Client: The target is acylphosphatase from Microbacterium hominis: MMRVHLVARGGVQGVGYRFTMEAVAARVGATGWVRNRPDGSVEAEVEGSDAAVADVVDWARRGPRGGWVDDVQVEQIAPEGSGVFEIRRDG

The starting nanobody, numbered sequentially along its chain, is: QVQLQESGGGSVQAGGSLKLSCAASGRTSGIYRMGWFRQAPGQDREFVATIDSYGLTFYADSVKGRFTISRDNAKNTGYLQMNSLKPEDTAVYYCAAQLGPGGISPGAFDYWGQGTQVTVSS

Consultant: All structures and outcomes here come from computation, not from experiment.

Client: In the binder's CDR3, Gly103 makes a backbone hydrogen bond to target Asp58. Would swapping glycine 103 to histidine tighten or loosen the grip on the target?

Consultant: Loosen it greatly, by prediction. No reliable binding arrangement emerges. The loop may need glycine's small size or flexibility to bring its backbone up to Asp58.

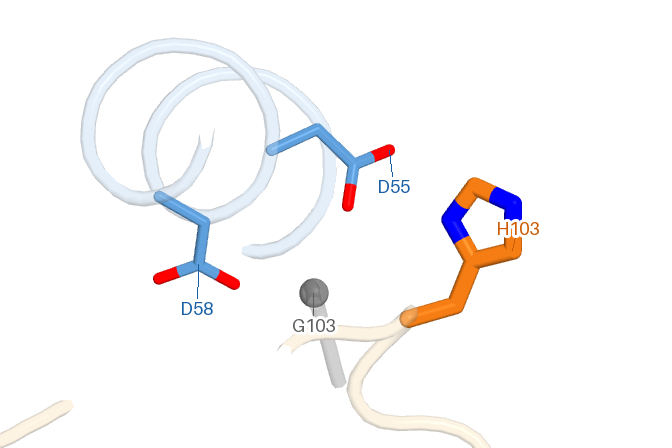
Glycine 103 to histidine, with the old residue in gray, the new in orange, and target Asp55 and Asp58 in blue. The close-ups each come from a single predicted structure, whose polar contacts are dashed; the text counts only contacts that most of the models share.

Client: Tyr54 in CDR2 rests against target Arg61. How does tyrosine 54 to isoleucine affect recognition of the target?

Consultant: Predicted recognition suffers badly. Isoleucine still touches Arg61, but a flat aromatic ring probably suits arginine's charged, planar end better than a branched aliphatic group does.

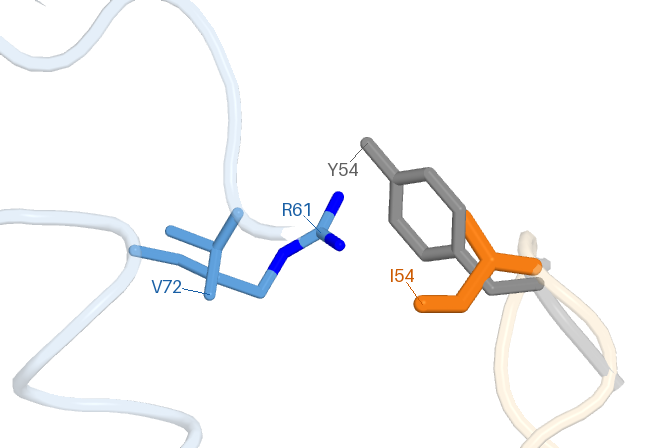
Tyrosine 54 to isoleucine, with target Arg61 and Val72.

Client: Ile104 in CDR3 lies against target Ala51 and Ala54. Is isoleucine 104 to proline likely to gain or lose affinity?

Consultant: Likely to lose a great deal, and the binder's placement becomes uncertain. Proline may distort the loop while taking away the hydrophobic cover for these helical alanines.

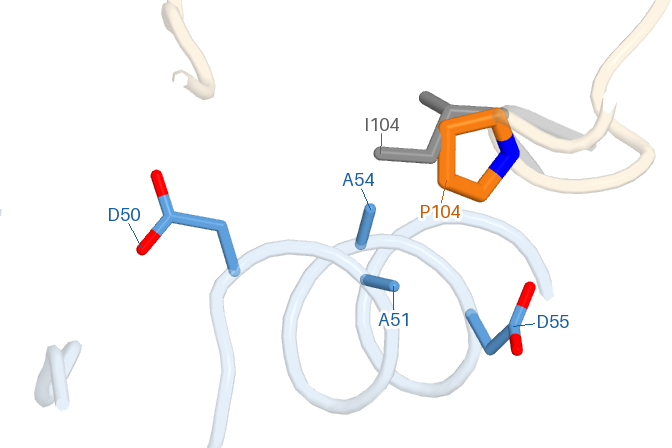
Isoleucine 104 to proline, with target Asp50, Ala51, Ala54 and Asp55.

Client: Phe58 in CDR2 contacts target Met2, Asp50, Val53 and Ala54. For binding, is phenylalanine 58 to glutamine an upgrade or a downgrade?

Consultant: Neither; it is a predicted sideways move, so the parent sequence stays. Glutamine keeps Asp50 and Ala54 but gives up Met2 and Val53, and binder Ile104 loses touch with target Ala54. The ring appears dispensable.

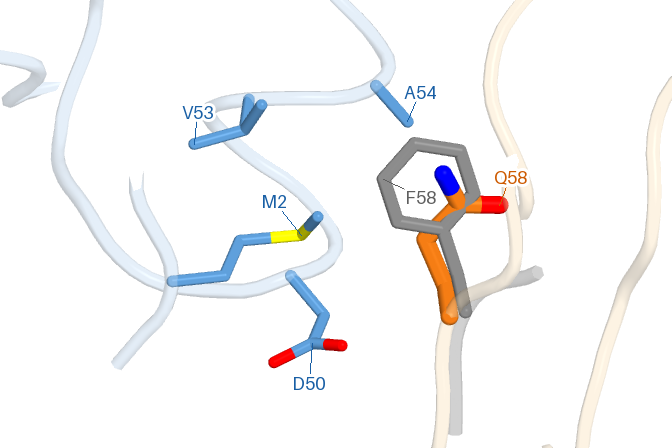
Phenylalanine 58 to glutamine, with target Met2, Asp50, Val53 and Ala54.

Client: Tyr32 in CDR1 presses against target Asp58 and Arg61 and hydrogen bonds to both. Does tyrosine 32 to leucine gain or lose affinity compared with the parent sequence?

Consultant: It loses predicted affinity heavily, and no dependable complex is modelled. Leucine has neither ring nor hydroxyl, so it probably cannot reproduce that mix of packing and polar bonding.

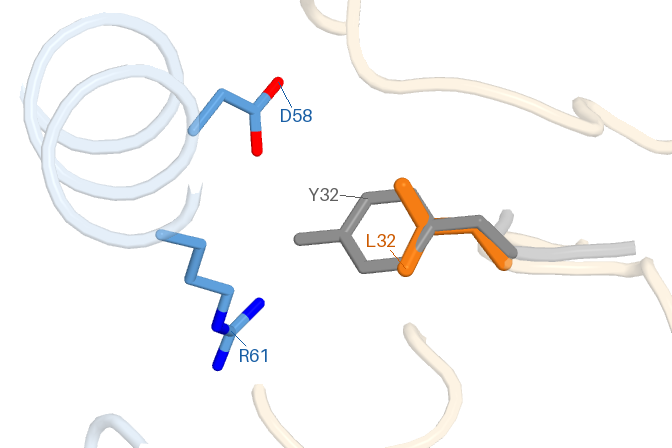
Tyrosine 32 to leucine, with target Asp58 and Arg61.

Client: Its CDR1 neighbour Arg33 forms a salt bridge with target Asp58. What consequence does arginine 33 to isoleucine have for binding?

Consultant: Binding is predicted to become much weaker, with no clear docking position. Isoleucine cannot pair with a carboxylate, which likely leaves Asp58's charge poorly compensated.

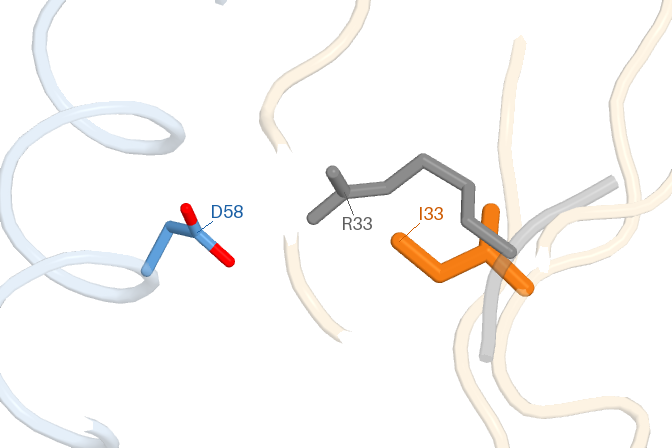
Arginine 33 to isoleucine, with target Asp58.

Client: Leu56 in CDR2 nestles against target Val57 and Val74. Would leucine 56 to aspartate tighten or loosen the grip?

Consultant: Loosen it sharply, the predictions say, and they offer no trustworthy bound structure. Pushing a negative charge against valines presumably strips away its water without supplying a partner.

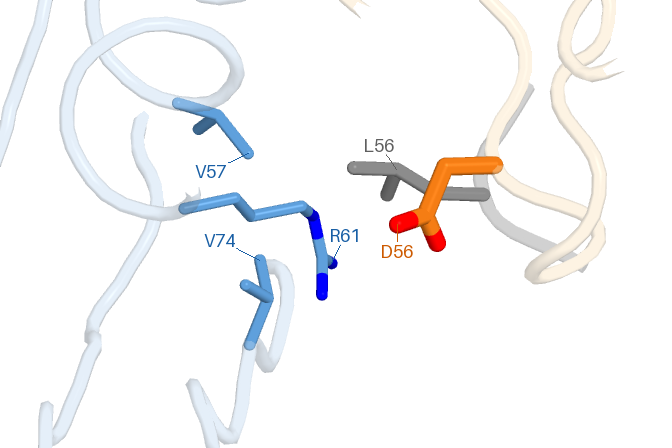
Leucine 56 to aspartate, with target Val57, Arg61 and Val74.

Client: Pro101 in CDR3 touches target Asp58 and makes a backbone hydrogen bond to target Arg62. Could you help me understand the effect of proline 101 to tyrosine on recognition?

Consultant: Predicted recognition improves, and this swap enters the parent sequence. Tyr101 keeps both interactions and also lies against target Arg61 and Arg62. Its broad ring plausibly gives these helical arginines a surface that proline is too small to offer.

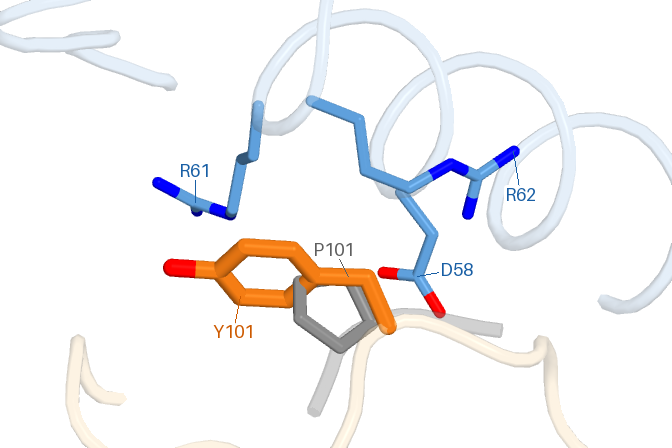
Proline 101 to tyrosine, with target Asp58, Arg61 and Arg62.

Client: In CDR3, Gly102 makes a backbone hydrogen bond to target Asp58, while Phe109 has no consistent target contact. Is glycine 102 to tyrosine with phenylalanine 109 to tyrosine likely to gain or lose affinity?

Consultant: Likely to lose a lot, so the pair is dropped. Tyr102 keeps the bond and reaches target Arg62, while Tyr109 makes no lasting contact. Binder Asp52 loses its salt bridge to target Arg61, and binder Leu56 leaves target Val74, though binder Asp61 also escapes the like charge of target Asp50. This trial alone cannot apportion the blame.

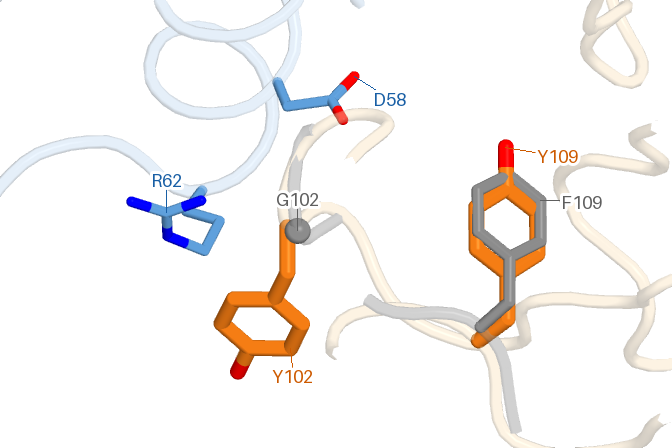
Glycine 102 to tyrosine and phenylalanine 109 to tyrosine, with target Asp58 and Arg62.

Client: Binder Tyr32 still bonds to and leans on target Asp58 and Arg61. Is tyrosine 32 to proline an upgrade or a downgrade?

Consultant: A severe predicted downgrade, leaving the binder without a convincing position. As with leucine, losing the ring and hydroxyl is the likely cause, and proline may also bend CDR1.

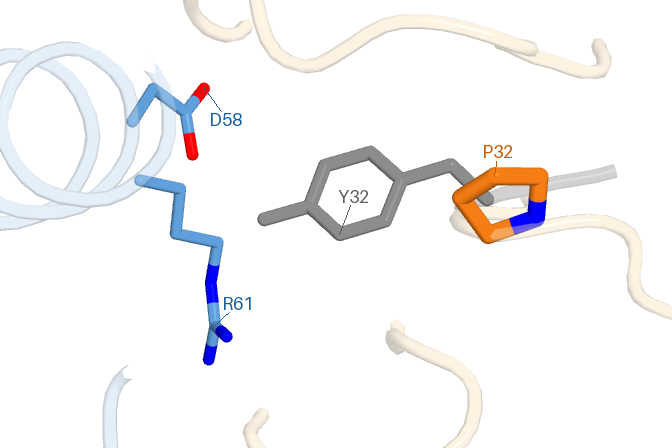
Tyrosine 32 to proline, with target Asp58 and Arg61.

Client: Binder Tyr101 contacts target Asp58, Arg61 and Arg62, and binder Gly102 bonds to that aspartate. Does tyrosine 101 to phenylalanine with glycine 102 to phenylalanine gain or lose affinity against the parent sequence?

Consultant: It loses computed affinity. Both positions keep their contacts, backbone hydrogen bonds included, so these do not explain the drop. The missing hydroxyl at 101, the added bulk at 102, or both could be responsible.

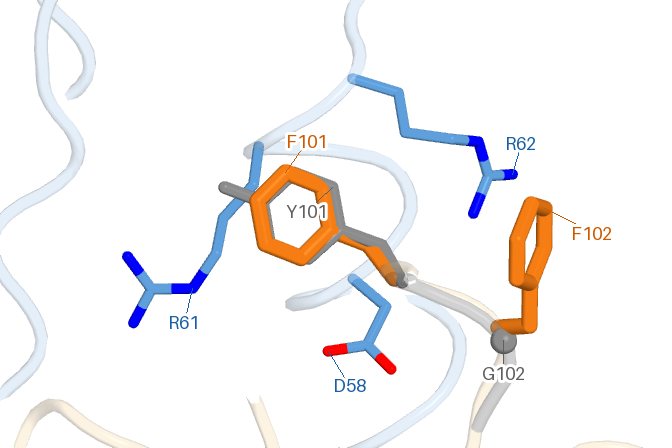
Tyrosine 101 to phenylalanine and glycine 102 to phenylalanine, with target Asp58, Arg61 and Arg62.

Client: With binder Tyr101 lying across those same target residues, what does tyrosine 101 to aspartate do to binding?

Consultant: Modelled binding becomes far weaker, and no well-defined complex results. Aspartate might seem a match for the target's arginines, but it offers little packing surface and may be repelled by target Asp58.

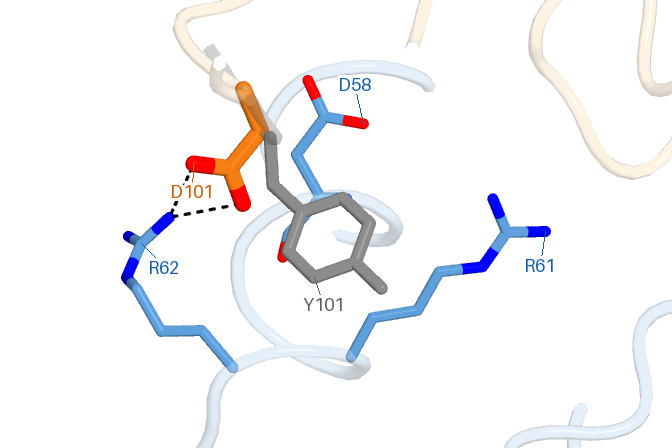
Tyrosine 101 to aspartate, with target Asp58, Arg61 and Arg62.

Client: Would tyrosine 101 to isoleucine, replacing that ring beside target Asp58, Arg61 and Arg62, tighten or loosen the grip?

Consultant: Loosen it greatly, by prediction. Ile101 keeps the same partners, and binder Leu56 gains contact with target Val57. However, target Asp58 loses its packing with binder Tyr32 and its backbone hydrogen bond with binder Gly102. Branching so near the backbone may unsettle those neighbours.

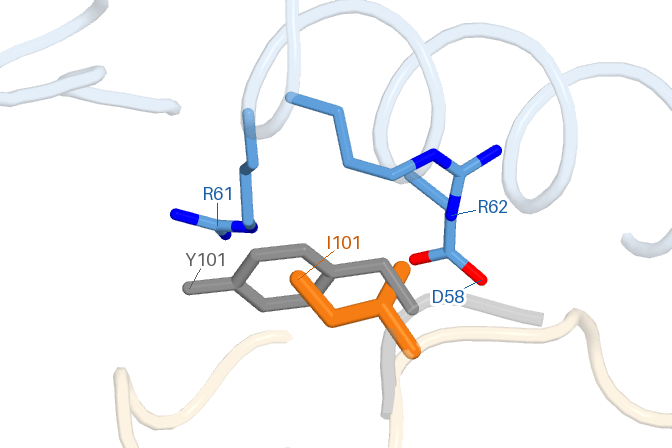
Tyrosine 101 to isoleucine, with target Asp58, Arg61 and Arg62.

Client: Binder Gly102 bonds to target Asp58 through its backbone, and binder Phe109 has no regular target partner. How does glycine 102 to tyrosine with phenylalanine 109 to methionine affect recognition?

Consultant: Recognition is predicted to improve, and both swaps join the parent sequence. Tyr102 keeps the bond and adds contact with target Arg62, although binder Asp52 loses its salt bridge to target Arg61. Met109 makes no lasting target contact.

The earlier pair containing Tyr102 differs only in having tyrosine at 109, so that position matters, perhaps by shaping how CDR3 sits. Neither swap is tried alone, so the gain belongs to the pair.

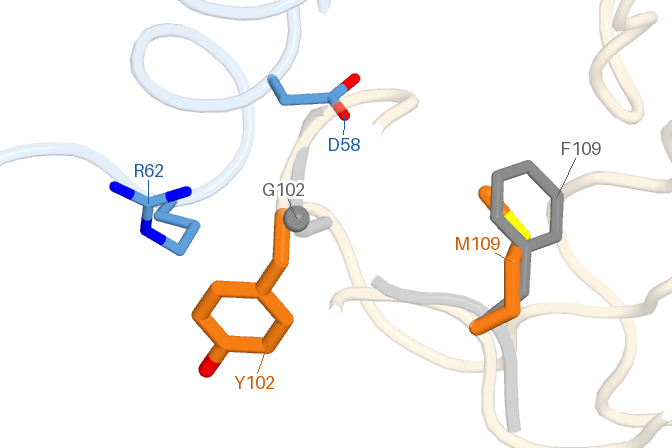
Glycine 102 to tyrosine and phenylalanine 109 to methionine, with target Asp58 and Arg62.

Client: Binder Tyr32 engages target Asp58 and Arg61, and binder Tyr54 rests on that arginine. Is tyrosine 32 to isoleucine with tyrosine 54 to isoleucine likely to gain or lose affinity?

Consultant: Likely to lose a great deal. Ile32 has no persistent contact, Ile54 only grazes Arg61, and binder Tyr101 stops lying against target Arg62. This fits the earlier single swaps in suggesting that Arg61 prefers aromatic neighbours.

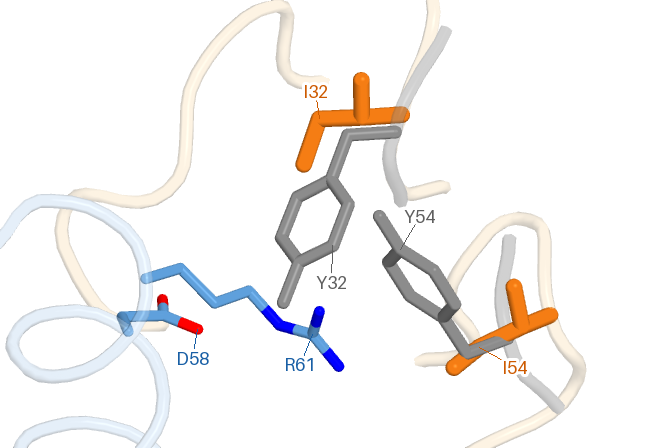
Tyrosine 32 to isoleucine and tyrosine 54 to isoleucine, with target Asp58 and Arg61.

Client: Binder Arg33 still pairs with target Asp58. Is arginine 33 to leucine an upgrade or a downgrade?

Consultant: A large predicted downgrade, with the bound arrangement left unresolved. Leucine and isoleucine differ in shape yet fare alike, which points to the lost salt bridge as the probable cause.

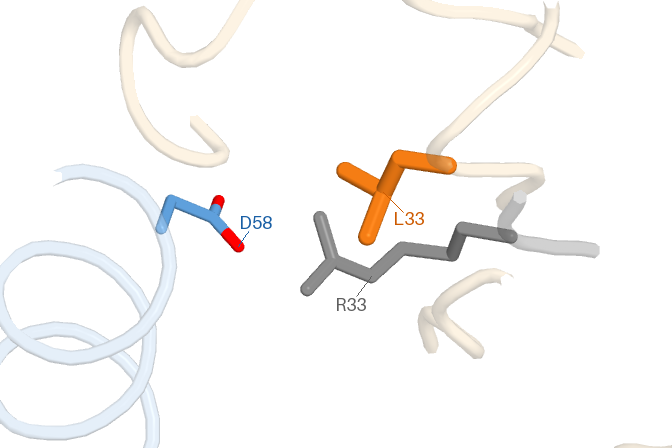
Arginine 33 to leucine, with target Asp58.

Client: Binder Phe58 covers target Met2, Asp50, Val53 and Ala54. What consequence does phenylalanine 58 to tyrosine have for binding?

Consultant: Essentially none is predicted, and the parent sequence stays. Tyrosine covers the same residues, while binder Tyr32 loses its hydrogen bond to target Arg61. Together with the glutamine trial, this suggests that position 58 tolerates polar groups without profiting from them.

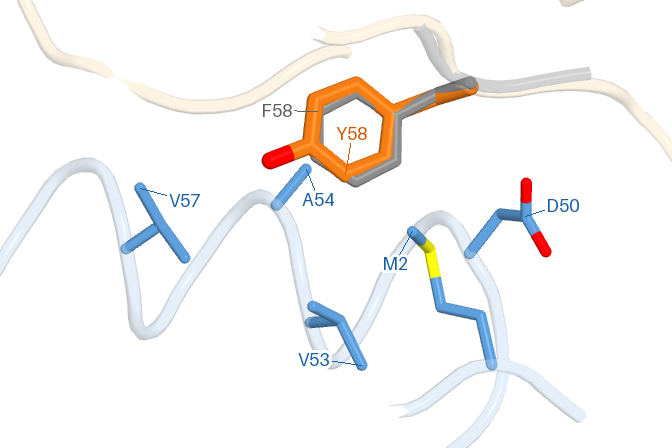
Phenylalanine 58 to tyrosine, with target Met2, Asp50, Val53, Ala54 and Val57.

Client: Which design comes out best overall?

Consultant: The one carrying proline 101 to tyrosine, glycine 102 to tyrosine and phenylalanine 109 to methionine. It is predicted to bind far better than the start, with a confidently modelled interface. Its sequence is: QVQLQESGGGSVQAGGSLKLSCAASGRTSGIYRMGWFRQAPGQDREFVATIDSYGLTFYADSVKGRFTISRDNAKNTGYLQMNSLKPEDTAVYYCAAQLGYYGISPGAMDYWGQGTQVTVSS

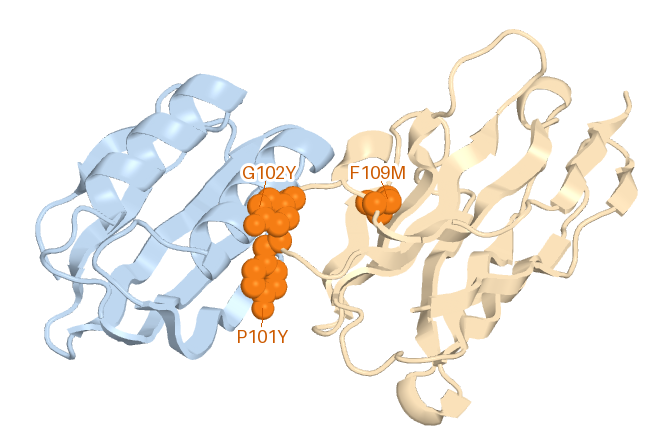
The whole final complex, with the target in pale blue, the binder in pale orange, and side chains that differ from the start as orange spheres.

Client: What does this target want from a binder?

Consultant: The predictions favor a binder that surrounds the target's helical Asp58, Arg61 and Arg62. On the binder, that means a positive arginine at 33 for the aspartate, a hydrogen-bonding tyrosine at 32, and tyrosine rings at 54 and 101 against the arginines. The backbone at 102 and 103 also bonds to the aspartate. Glycine is preferred over histidine at 103, while tyrosine at 102 is favored when paired with methionine at 109.

Beside that core, the predictions favor hydrophobic side chains: binder Leu56 against target Val74, and binder Ile104 against target Ala51 and Ala54. Binder position 58 is more forgiving, accepting phenylalanine, tyrosine or glutamine. Binder Tyr59 and Lys64 hold target Asp50 through a backbone hydrogen bond and a salt bridge respectively, though no trial tests their importance.

The predictions disfavor aliphatic replacements at binder positions 32, 33, 54 and 101, aspartate at 56 or 101, and proline at 32 or 104. They also count against phenylalanines at both 101 and 102, and tyrosines at both 102 and 109, so an aromatic ring is favored only where its position and the rest of the loop suit it.